Mutations in an antibody Fv modelled against a bacterial pentapeptide repeat protein

The starting design was an antibody Fv whose heavy and light chain loops sat against a largely helical stretch near the N-terminus of the target, a bacterial pentapeptide repeat-containing protein. All structures and outcomes here are computed predictions, and none was measured in a laboratory.

Target sequence: MSKFKEGPLVLMLRDGEVEQFNASTRKTETLDLSNANLRGADLRHVDLHKADLRGAYCHSADLRGVDLSQANLEGASFHRARVSGAYFPANVPGEEIKMSLELGTRIRCRPA

Starting design: VH: EVQLLESGGGLVQPGGSLRLTCATSGFDFSDSLLSWVRQAPGKGLEWVSSYIDEGDLKYYADSVKGRFTISRDNSKSTLSLHMNSLRAEDSALYFCAKYDFDGGINLGFASWGQGTLVTVSS VL: DIQMTQSPSTLSASVGDRVTITCRASQSISRKLAWYQQKPGKAPKLLIYTASTLTSGVPSRFSGSGSGTEFTLTISSLQPDDFATYYCQHYRVSFFTFGQGTKVEIK

In silico complex, binder last:
């Protein structure tokens, strides 16, 4: 049984408070969104480049054009997410991403 | 059980300063959203300020921006509101309230203290 | 900023009456609205969240409806315990707005 992170930052994203989220977290060294429930969230303009998204649930999320290249995606799920133009971390194989999009599997990152 | 206890209210002259505190227990402060809501005598509720502990995020109503500062005491589960340049219209009962979430849903202010009275009078 | 306007400001009613309070938002707020009850000398009590969902322990005679800009709180059969002031509240995580309140008094 997975337990999702709940809290005000996650709810900002689910409520679409994108501009306020970005402004509020701009100085955060590490953005902790691990195990966040981001189902259906519109994330297109959210600054996620330094995000810890381990175990995050991004089912049906809109991630088009988002830079995830520095994010930690271990265990994240992207089932039915929209990801065209997104940048994924180099340690995530394309086949893992495709499987997650199509089947809802949890991402397995390659060891460093 | 969530408990919120305000203190620090009193009588102060216009232009003066006051520090309110809210002692908290019964919940994880690290994932909380806590707020100050005030009510002038015979008047309605007015949101004043909010604090999100994750990220040390602070929000203020326009009526108090630049005059009030919300903060957490690092060594305690205590929320503070430092009020400067006080005006007569700041006179009110000040509540500490906790905003609740469940399953990604906003539940509103489900827990309230009993309030601490601030009177700004010459 | 979003403004919340309640009507009426004061409402006189008898036990058993059906009471309806209206809250209007200056812009669409979808269903991001809560209702509170406050009795003199007491802290507010959350009654309804998400426009229509009753908080646990709230009697079923209370109901909420609406979406967008117009919302209602209804008490189907007013009881002595229901004479109080009622507030609507629009919420976002970073920003909160209360209506000015509606006082429900004994006729």
């Amino acid at each position: 049984m997975s337990k999702f992170k709940e809290g005000p930052l996650v709810l900002m994203l689910r409520d679409g408070e994108v501009e306020q989220f970005n402004a509020s977290t701009r100085k955060t060294e590490t953005l902790d969104l691990s195990n966040a429930n981001l189902r259906g969230a519109d994330l297109r303009h959210v600054d996620l480049h330094k995000a810890d998204l381990r175990g995050a649930y991004c089912h049906s999320a809109d991630l088009r054009g988002v830079d995830l290249s520095q994010a930690n995606l271990e265990g994240a799920s992207f089932h039915r997410a929209r990801v065209s133009g997104a940048y994924f971390p180099a340690n995530v194989p394309g086949e893992e991403i495709k499987m997650s999009l199509e089947l809802g599997t949890r991402i397995r990152c390659r060891p460093a | 059980e969530v408990q919120l206890l305000e203190s620090g209210g009193g009588l102060v002259q216009p232009g003066g300063s006051l520090r309110l505190t809210c002692a908290t227990s019964g919940f994880d402060f690290s994932d909380s959203l806590l707020s100050w809501v005030r009510q002038a005598p015979g008047k309605g509720l007015e949101w004043v300020s909010s604090y999100i502990d994750e990220g040390d995020l602070k929000y203020y109503a326009d009526s108090v921006k630049g005059r009030f500062t919300i903060s957490r005491d690092n060594s305690k589960s205590t929320l503070s509101l430092h009020m400067n340049s006080l005006r007569a219209e700041d006179s009110a009962l000040y509540f500490c309230a906790k905003y609740d979430f469940d399953g990604g849903i906003n539940l509103g202010f489900a827990s309230w203290g009993q309030g601490t009275l601030v009177t700004v009078s010459s | 900023d979003i403004q919340m306007t309640q009507s009426p400001s004061t409402l006189s009613a008898s036990v058993g009456d059906r009471v309806t309070i209206t809250c209007r938002a200056s812009q669409s707020i979808s269903r991001k609205l809560a209702w509170y009850q406050q009795k003199p000398g007491k802290a507010p009590k959350l009654l309804i969240y998400t426009a229509s969902t009753l908080t646990s322990g709230v009697p079923s005679r209370f109901s909420g409806s609406g979406s967008g800009t117009e919302f209602t709180l209804t008490i189907s059969s007013l009881q002595p315990d229901d004479f109080a002031t009622y507030y609507c509240q629009h919420y976002r995580v970073s920003f909160f707005t209360f209506g000015q309140g509606t006082k429900v008094e004994i006729k």

Numbering is sequential along each chain, and antibody residues are marked heavy or light. Heavy Leu33, Ile52 and Phe101 and light Val93 gathered around target Pro8, with the valine also reaching target Leu11 and Met12. Around this nonpolar patch, heavy Glu54 formed a salt bridge with target Lys5, while heavy Tyr59, heavy Asn106 and light Ser94 hydrogen-bonded to target Ser24, Asp15 and Glu17, respectively. Each trial was compared with the parent sequence, the best design up to that point.

The first trial changed heavy aspartate 31 to asparagine and heavy glycine 103 to aspartate. Both original residues grazed target Glu6, and the aspartate also brushed Gly7 and Pro8. Introduced into this binder, the pair was a predicted improvement for binding and became the parent sequence. Heavy Asn31 remained peripheral, heavy Asp103 made a backbone hydrogen bond to target Glu6, and light Lys32 gained a salt bridge with target Asp15. These bonds may have outweighed the new negative charge beside the glutamate.

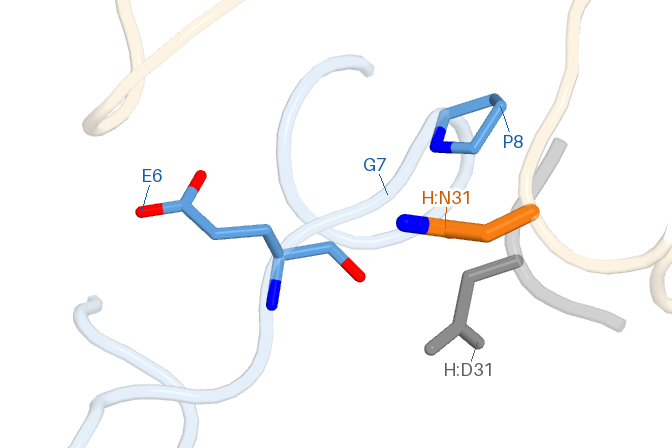
Heavy aspartate 31 to asparagine beside target Glu6, Gly7 and Pro8, with the old side chain gray, the new one orange and target residues blue. These views use one predicted model apiece and draw its polar contacts as dashes; the text counts only contacts that most of the models share.

The second trial changed heavy phenylalanine 101 to tyrosine and light arginine 92 to serine. The phenylalanine lay against target Gly7, Pro8 and Leu11, and the arginine formed a salt bridge with target Glu17. The variant's predicted affinity was about the same as that of the parent sequence, which was kept. The tyrosine preserved the ring's contacts and added target Glu6. Light Lys32 switched its salt bridge from target Asp15 to Glu17, perhaps compensating for the missing arginine.

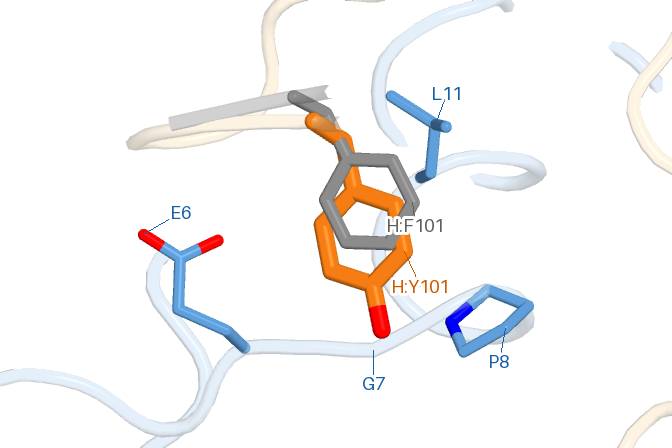
Heavy phenylalanine 101 to tyrosine, with target Glu6, Gly7, Pro8 and Leu11.

The third trial changed heavy glutamate 54 to valine and light serine 94 to glycine. The glutamate paired with target Lys5 and touched Leu9; the serine bonded to target Glu17 and touched Gln20. In modelled binding, the advantage went to the parent sequence. The valine still met target Leu9 but could not form the salt bridge, and the glycine made no lasting contact. New hydrogen bonds to target Gln20 apparently did not offset these losses.

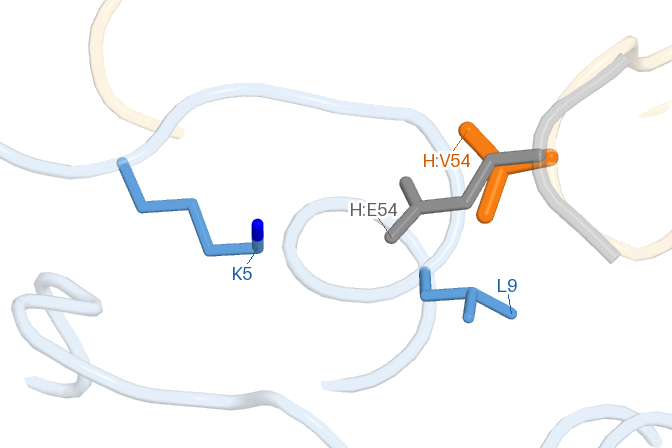
Heavy glutamate 54 to valine, with target Lys5 and Leu9.

The fourth trial changed heavy isoleucine 52 to leucine and heavy tyrosine 59 to methionine. The isoleucine rested on target Pro8, and the tyrosine hydrogen-bonded to target Ser24. Versus the parent sequence, the variant was predicted to bind far worse. It could not be placed reliably on the target. Methionine lacks the tyrosine's hydroxyl and leucine branches differently from isoleucine, so either could have disturbed the fit.

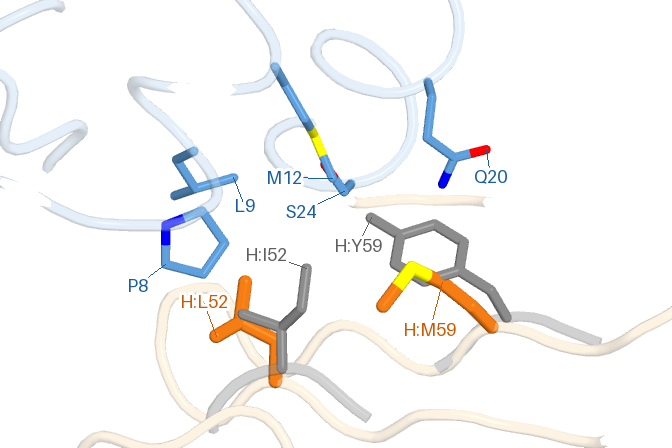
Heavy isoleucine 52 to leucine and tyrosine 59 to methionine, with target Pro8, Leu9, Met12, Gln20 and Ser24.

The fifth trial again changed heavy isoleucine 52 to leucine, now with heavy tyrosine 59 to threonine, altering the same contacts with target Pro8 and Ser24. The variant showed greatly reduced predicted binding, and its placement was again uncertain. Threonine has a hydroxyl but is probably too short to stand in for tyrosine. Because both variants carried the leucine and lacked the tyrosine, the two effects could not be separated.

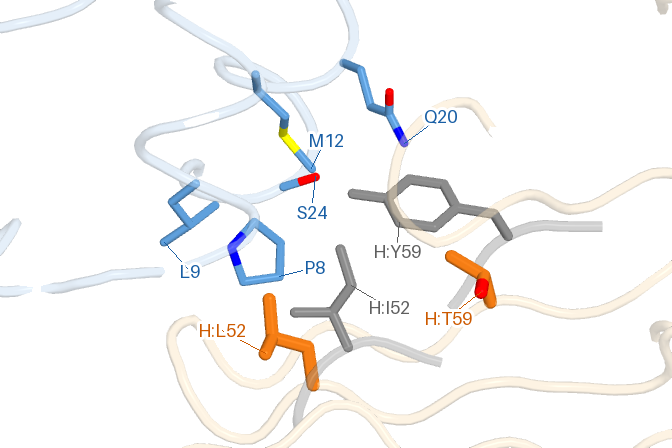
Heavy isoleucine 52 to leucine and tyrosine 59 to threonine, with target Pro8, Leu9, Met12, Gln20 and Ser24.

The sixth trial changed heavy leucine 33 to asparagine and heavy aspartate 102 to alanine. The leucine contacted target Pro8, while the aspartate only skimmed target Glu6. In expected binding, the variant was severely impaired. No dependable binding arrangement emerged. A polar amide plausibly suits the nonpolar proline ring poorly, although the alanine may also have contributed.

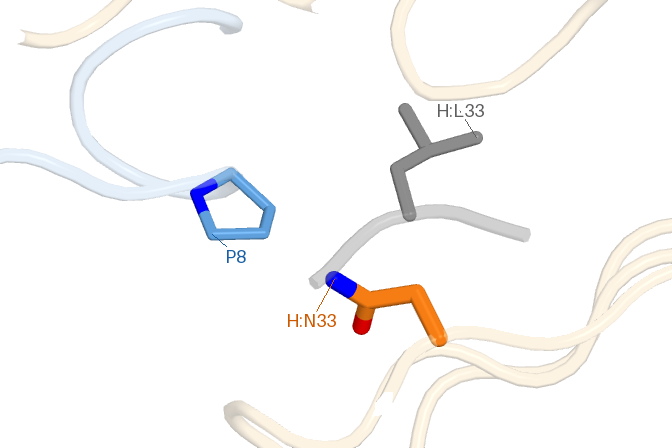
Heavy leucine 33 to asparagine, with target Pro8.

The seventh trial changed heavy serine 32 to tyrosine and heavy glycine 55 to leucine. The serine brushed target Pro8, and the glycine had no stable contact. Together, the mutations were a predicted improvement for binding and entered the parent sequence. The tyrosine stayed marginal, but the leucine settled against target Leu9 and Thr28. Covering more nonpolar surface was the likeliest benefit, and it came despite the loss of the salt bridge between light Lys32 and target Asp15.

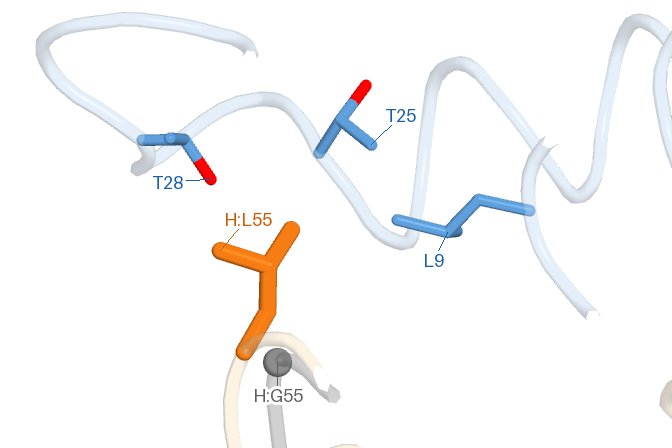
Heavy glycine 55 to leucine, with target Leu9, Thr25 and Thr28.

The eighth trial made four heavy chain mutations: aspartate 53 to asparagine, aspartate 56 to serine, aspartate 102 to serine and leucine 107 to isoleucine. Only heavy Asp102 engaged the target, lying near the like-charged Glu6. The variant's predicted affinity was higher than that of the parent sequence, and all four were carried forward. Heavy Ser102 grazed target Glu6, and the others still made no steady contact. Shedding negative charge may have eased repulsion, though no mutation could be credited individually.

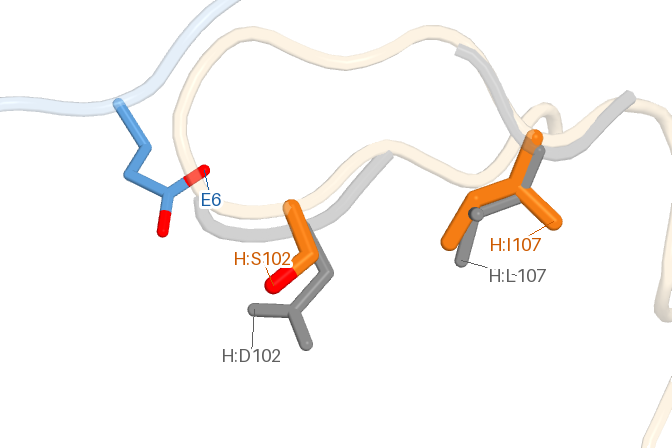
Heavy aspartate 102 to serine and leucine 107 to isoleucine, with target Glu6.

The ninth trial changed heavy glutamate 54 and heavy leucine 55 each to tryptophan, light lysine 32 to tyrosine and light valine 93 to serine. The heavy pair touched target Leu9, with the glutamate also bridging to Lys5. The lysine bonded to the backbone of target Asp15, and the valine contacted target Pro8, Leu11 and Met12. The computed comparison strongly favored the parent sequence. The variant found no reliable position. Adjacent tryptophans may have crowded the site, while the salt bridge and a central nonpolar side chain were also removed.

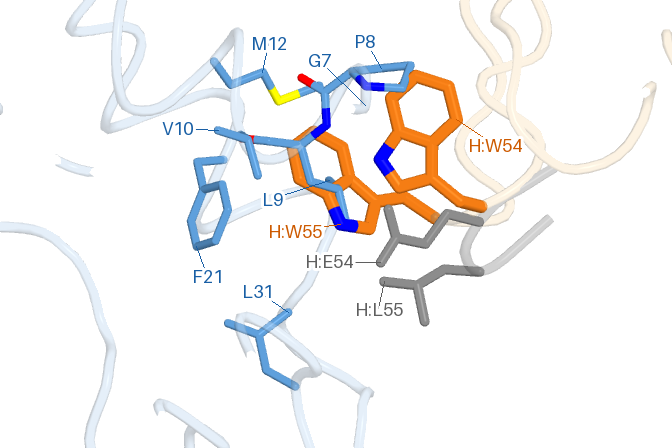
Heavy glutamate 54 and leucine 55 to tryptophan, overlaid on the earlier design's pose, with target residues including Pro8, Leu9, Val10 and Met12.

The tenth trial changed heavy tyrosine 32 to leucine, heavy aspartate 103 to threonine, heavy glycine 104 to alanine and light arginine 92 to asparagine. The tyrosine grazed target Pro8, the aspartate made a backbone bond to target Glu6, the glycine skimmed target Glu6, Leu11 and Arg14, and the arginine lay against target Glu17. Versus the parent sequence, the variant was predicted to bind much worse. The leucine lost contact, but the threonine bonded to target Glu6, the alanine met Arg14 and the asparagine bonded to Glu17. These contacts did not explain the decline; the loop may have needed glycine's flexibility.

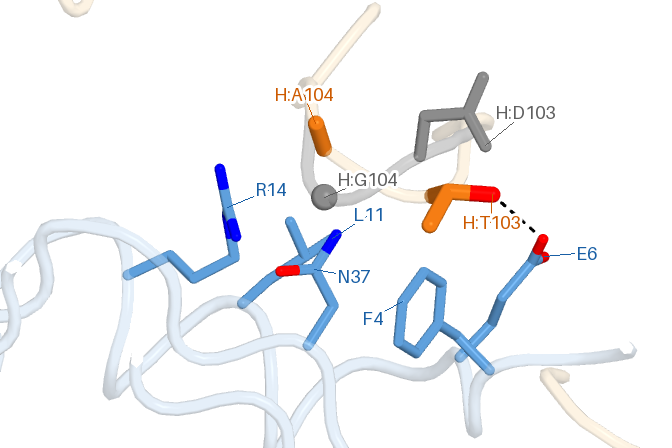
Heavy aspartate 103 to threonine and glycine 104 to alanine, with target residues including Glu6, Leu11 and Arg14.

The eleventh trial changed heavy tyrosine 59 to tryptophan and light phenylalanine 96 to asparagine. The tyrosine touched target Gln20 and bonded to Ser24; the phenylalanine had no steady target contact. The variant showed reduced predicted binding. The tryptophan met target Met12 and bonded to Gln20 instead of Ser24, while the asparagine stayed off the target. Losing the Ser24 bond may have mattered, as may losing the phenylalanine's support within the antibody.

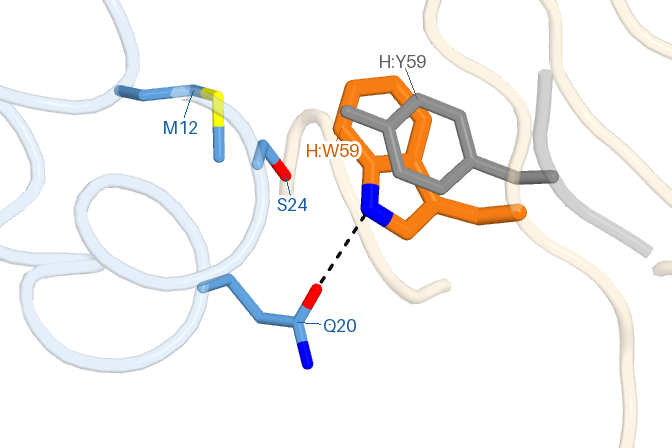
Heavy tyrosine 59 to tryptophan, with target Met12, Gln20 and Ser24.

The twelfth trial changed heavy asparagine 106 to lysine and light valine 93 to proline. The asparagine touched target Leu11 and bonded to Asp15, and the valine spanned target Pro8, Leu11 and Met12. Modelled binding was sharply impaired. The lysine formed a salt bridge with target Asp15, but the proline no longer reached Leu11. Poorer nonpolar packing, a constrained loop or the cost of burying the lysine could have outweighed the new charge pair.

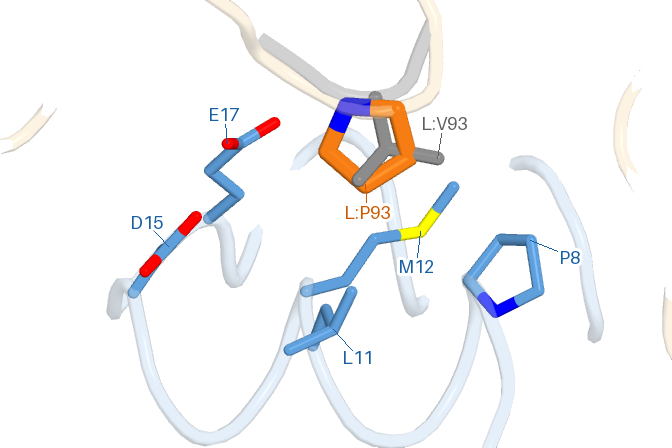
Light valine 93 to proline, with target Pro8, Leu11, Met12, Asp15 and Glu17.

The thirteenth trial changed heavy serine 30 to aspartate and light arginine 31 to threonine. Neither original residue had a stable target contact. The pair was predicted to be roughly neutral for binding, and the parent sequence stood. The replacements also stayed clear of the target, which probably explains why the charge changes were tolerated.

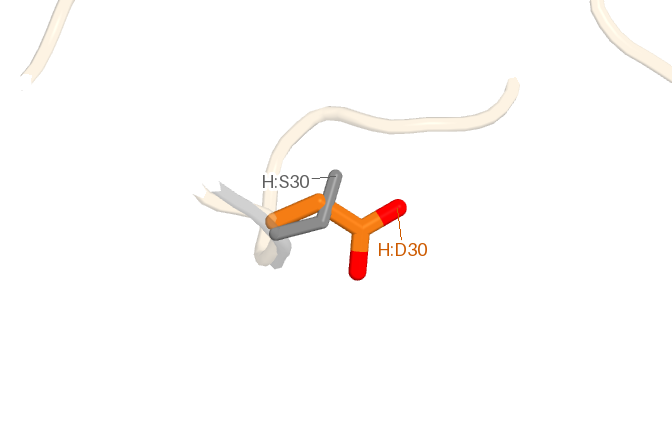
Heavy serine 30 to aspartate, with no target residue near enough to draw.

The fourteenth trial changed heavy tyrosine 99 to glycine and heavy serine 102 to alanine. These residues only grazed target Leu11 and Glu6, respectively. The variant's predicted affinity was far lower than that of the parent sequence. Neither replacement held a contact, and heavy Leu33 and Phe101 lost touch with target Pro8 and Glu6, respectively. The tyrosine may have braced the loops, although alanine at heavy 102 had also featured in the sixth trial's decline.

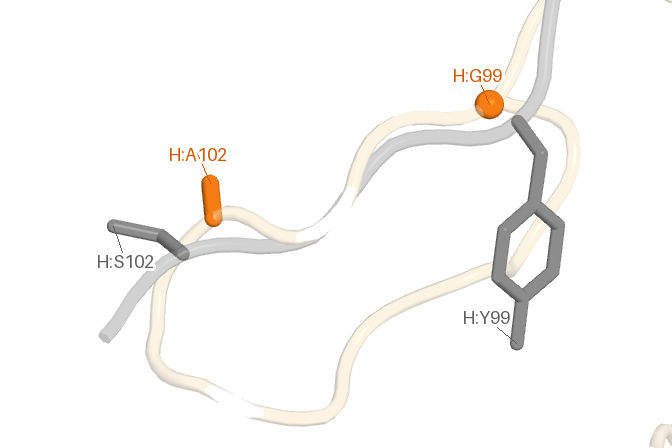
Heavy tyrosine 99 to glycine and serine 102 to alanine, with the old binder overlaid on the new pose and no target residue near enough to draw.

The best design overall came from the eighth trial and combined its mutations with those of the first and seventh, all in the heavy chain. It was predicted to bind far better than the starting design, with a confidently modelled interface.

Final design: VH: EVQLLESGGGLVQPGGSLRLTCATSGFDFSNYLLSWVRQAPGKGLEWVSSYINELSLKYYADSVKGRFTISRDNSKSTLSLHMNSLRAEDSALYFCAKYDFSDGINIGFASWGQGTLVTVSS VL: DIQMTQSPSTLSASVGDRVTITCRASQSISRKLAWYQQKPGKAPKLLIYTASTLTSGVPSRFSGSGSGTEFTLTISSLQPDDFATYYCQHYRVSFFTFGQGTKVEIK

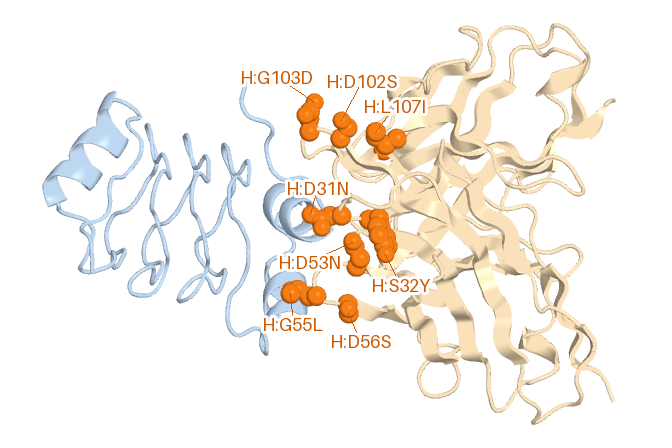
The whole final complex, with the target pale blue, the binder pale orange and side chains that differ from the start as orange spheres.

Because mutations were always made in groups, the preferences of single positions remain inferences. The predictions favored nonpolar cover over target Pro8, Leu9, Leu11 and Met12, supplied by heavy Leu33, Ile52 and Leu55, light Val93 and an aromatic ring at heavy 101. Around that core they favored heavy Glu54 for target Lys5, heavy Tyr59 for target Gln20 and Ser24, and heavy Asn106 and light Lys32 for target Asp15. Near target Glu6, they favored backbone hydrogen bonds involving heavy Asn31 and Asp103, with a small neutral polar residue at heavy 102. They disfavored variants that made the core polar or reshaped it, added paired tryptophans beside target Leu9, or replaced heavy Tyr59, Tyr99 or Gly104. An added salt bridge or hydrogen bond did not by itself ensure better predicted binding.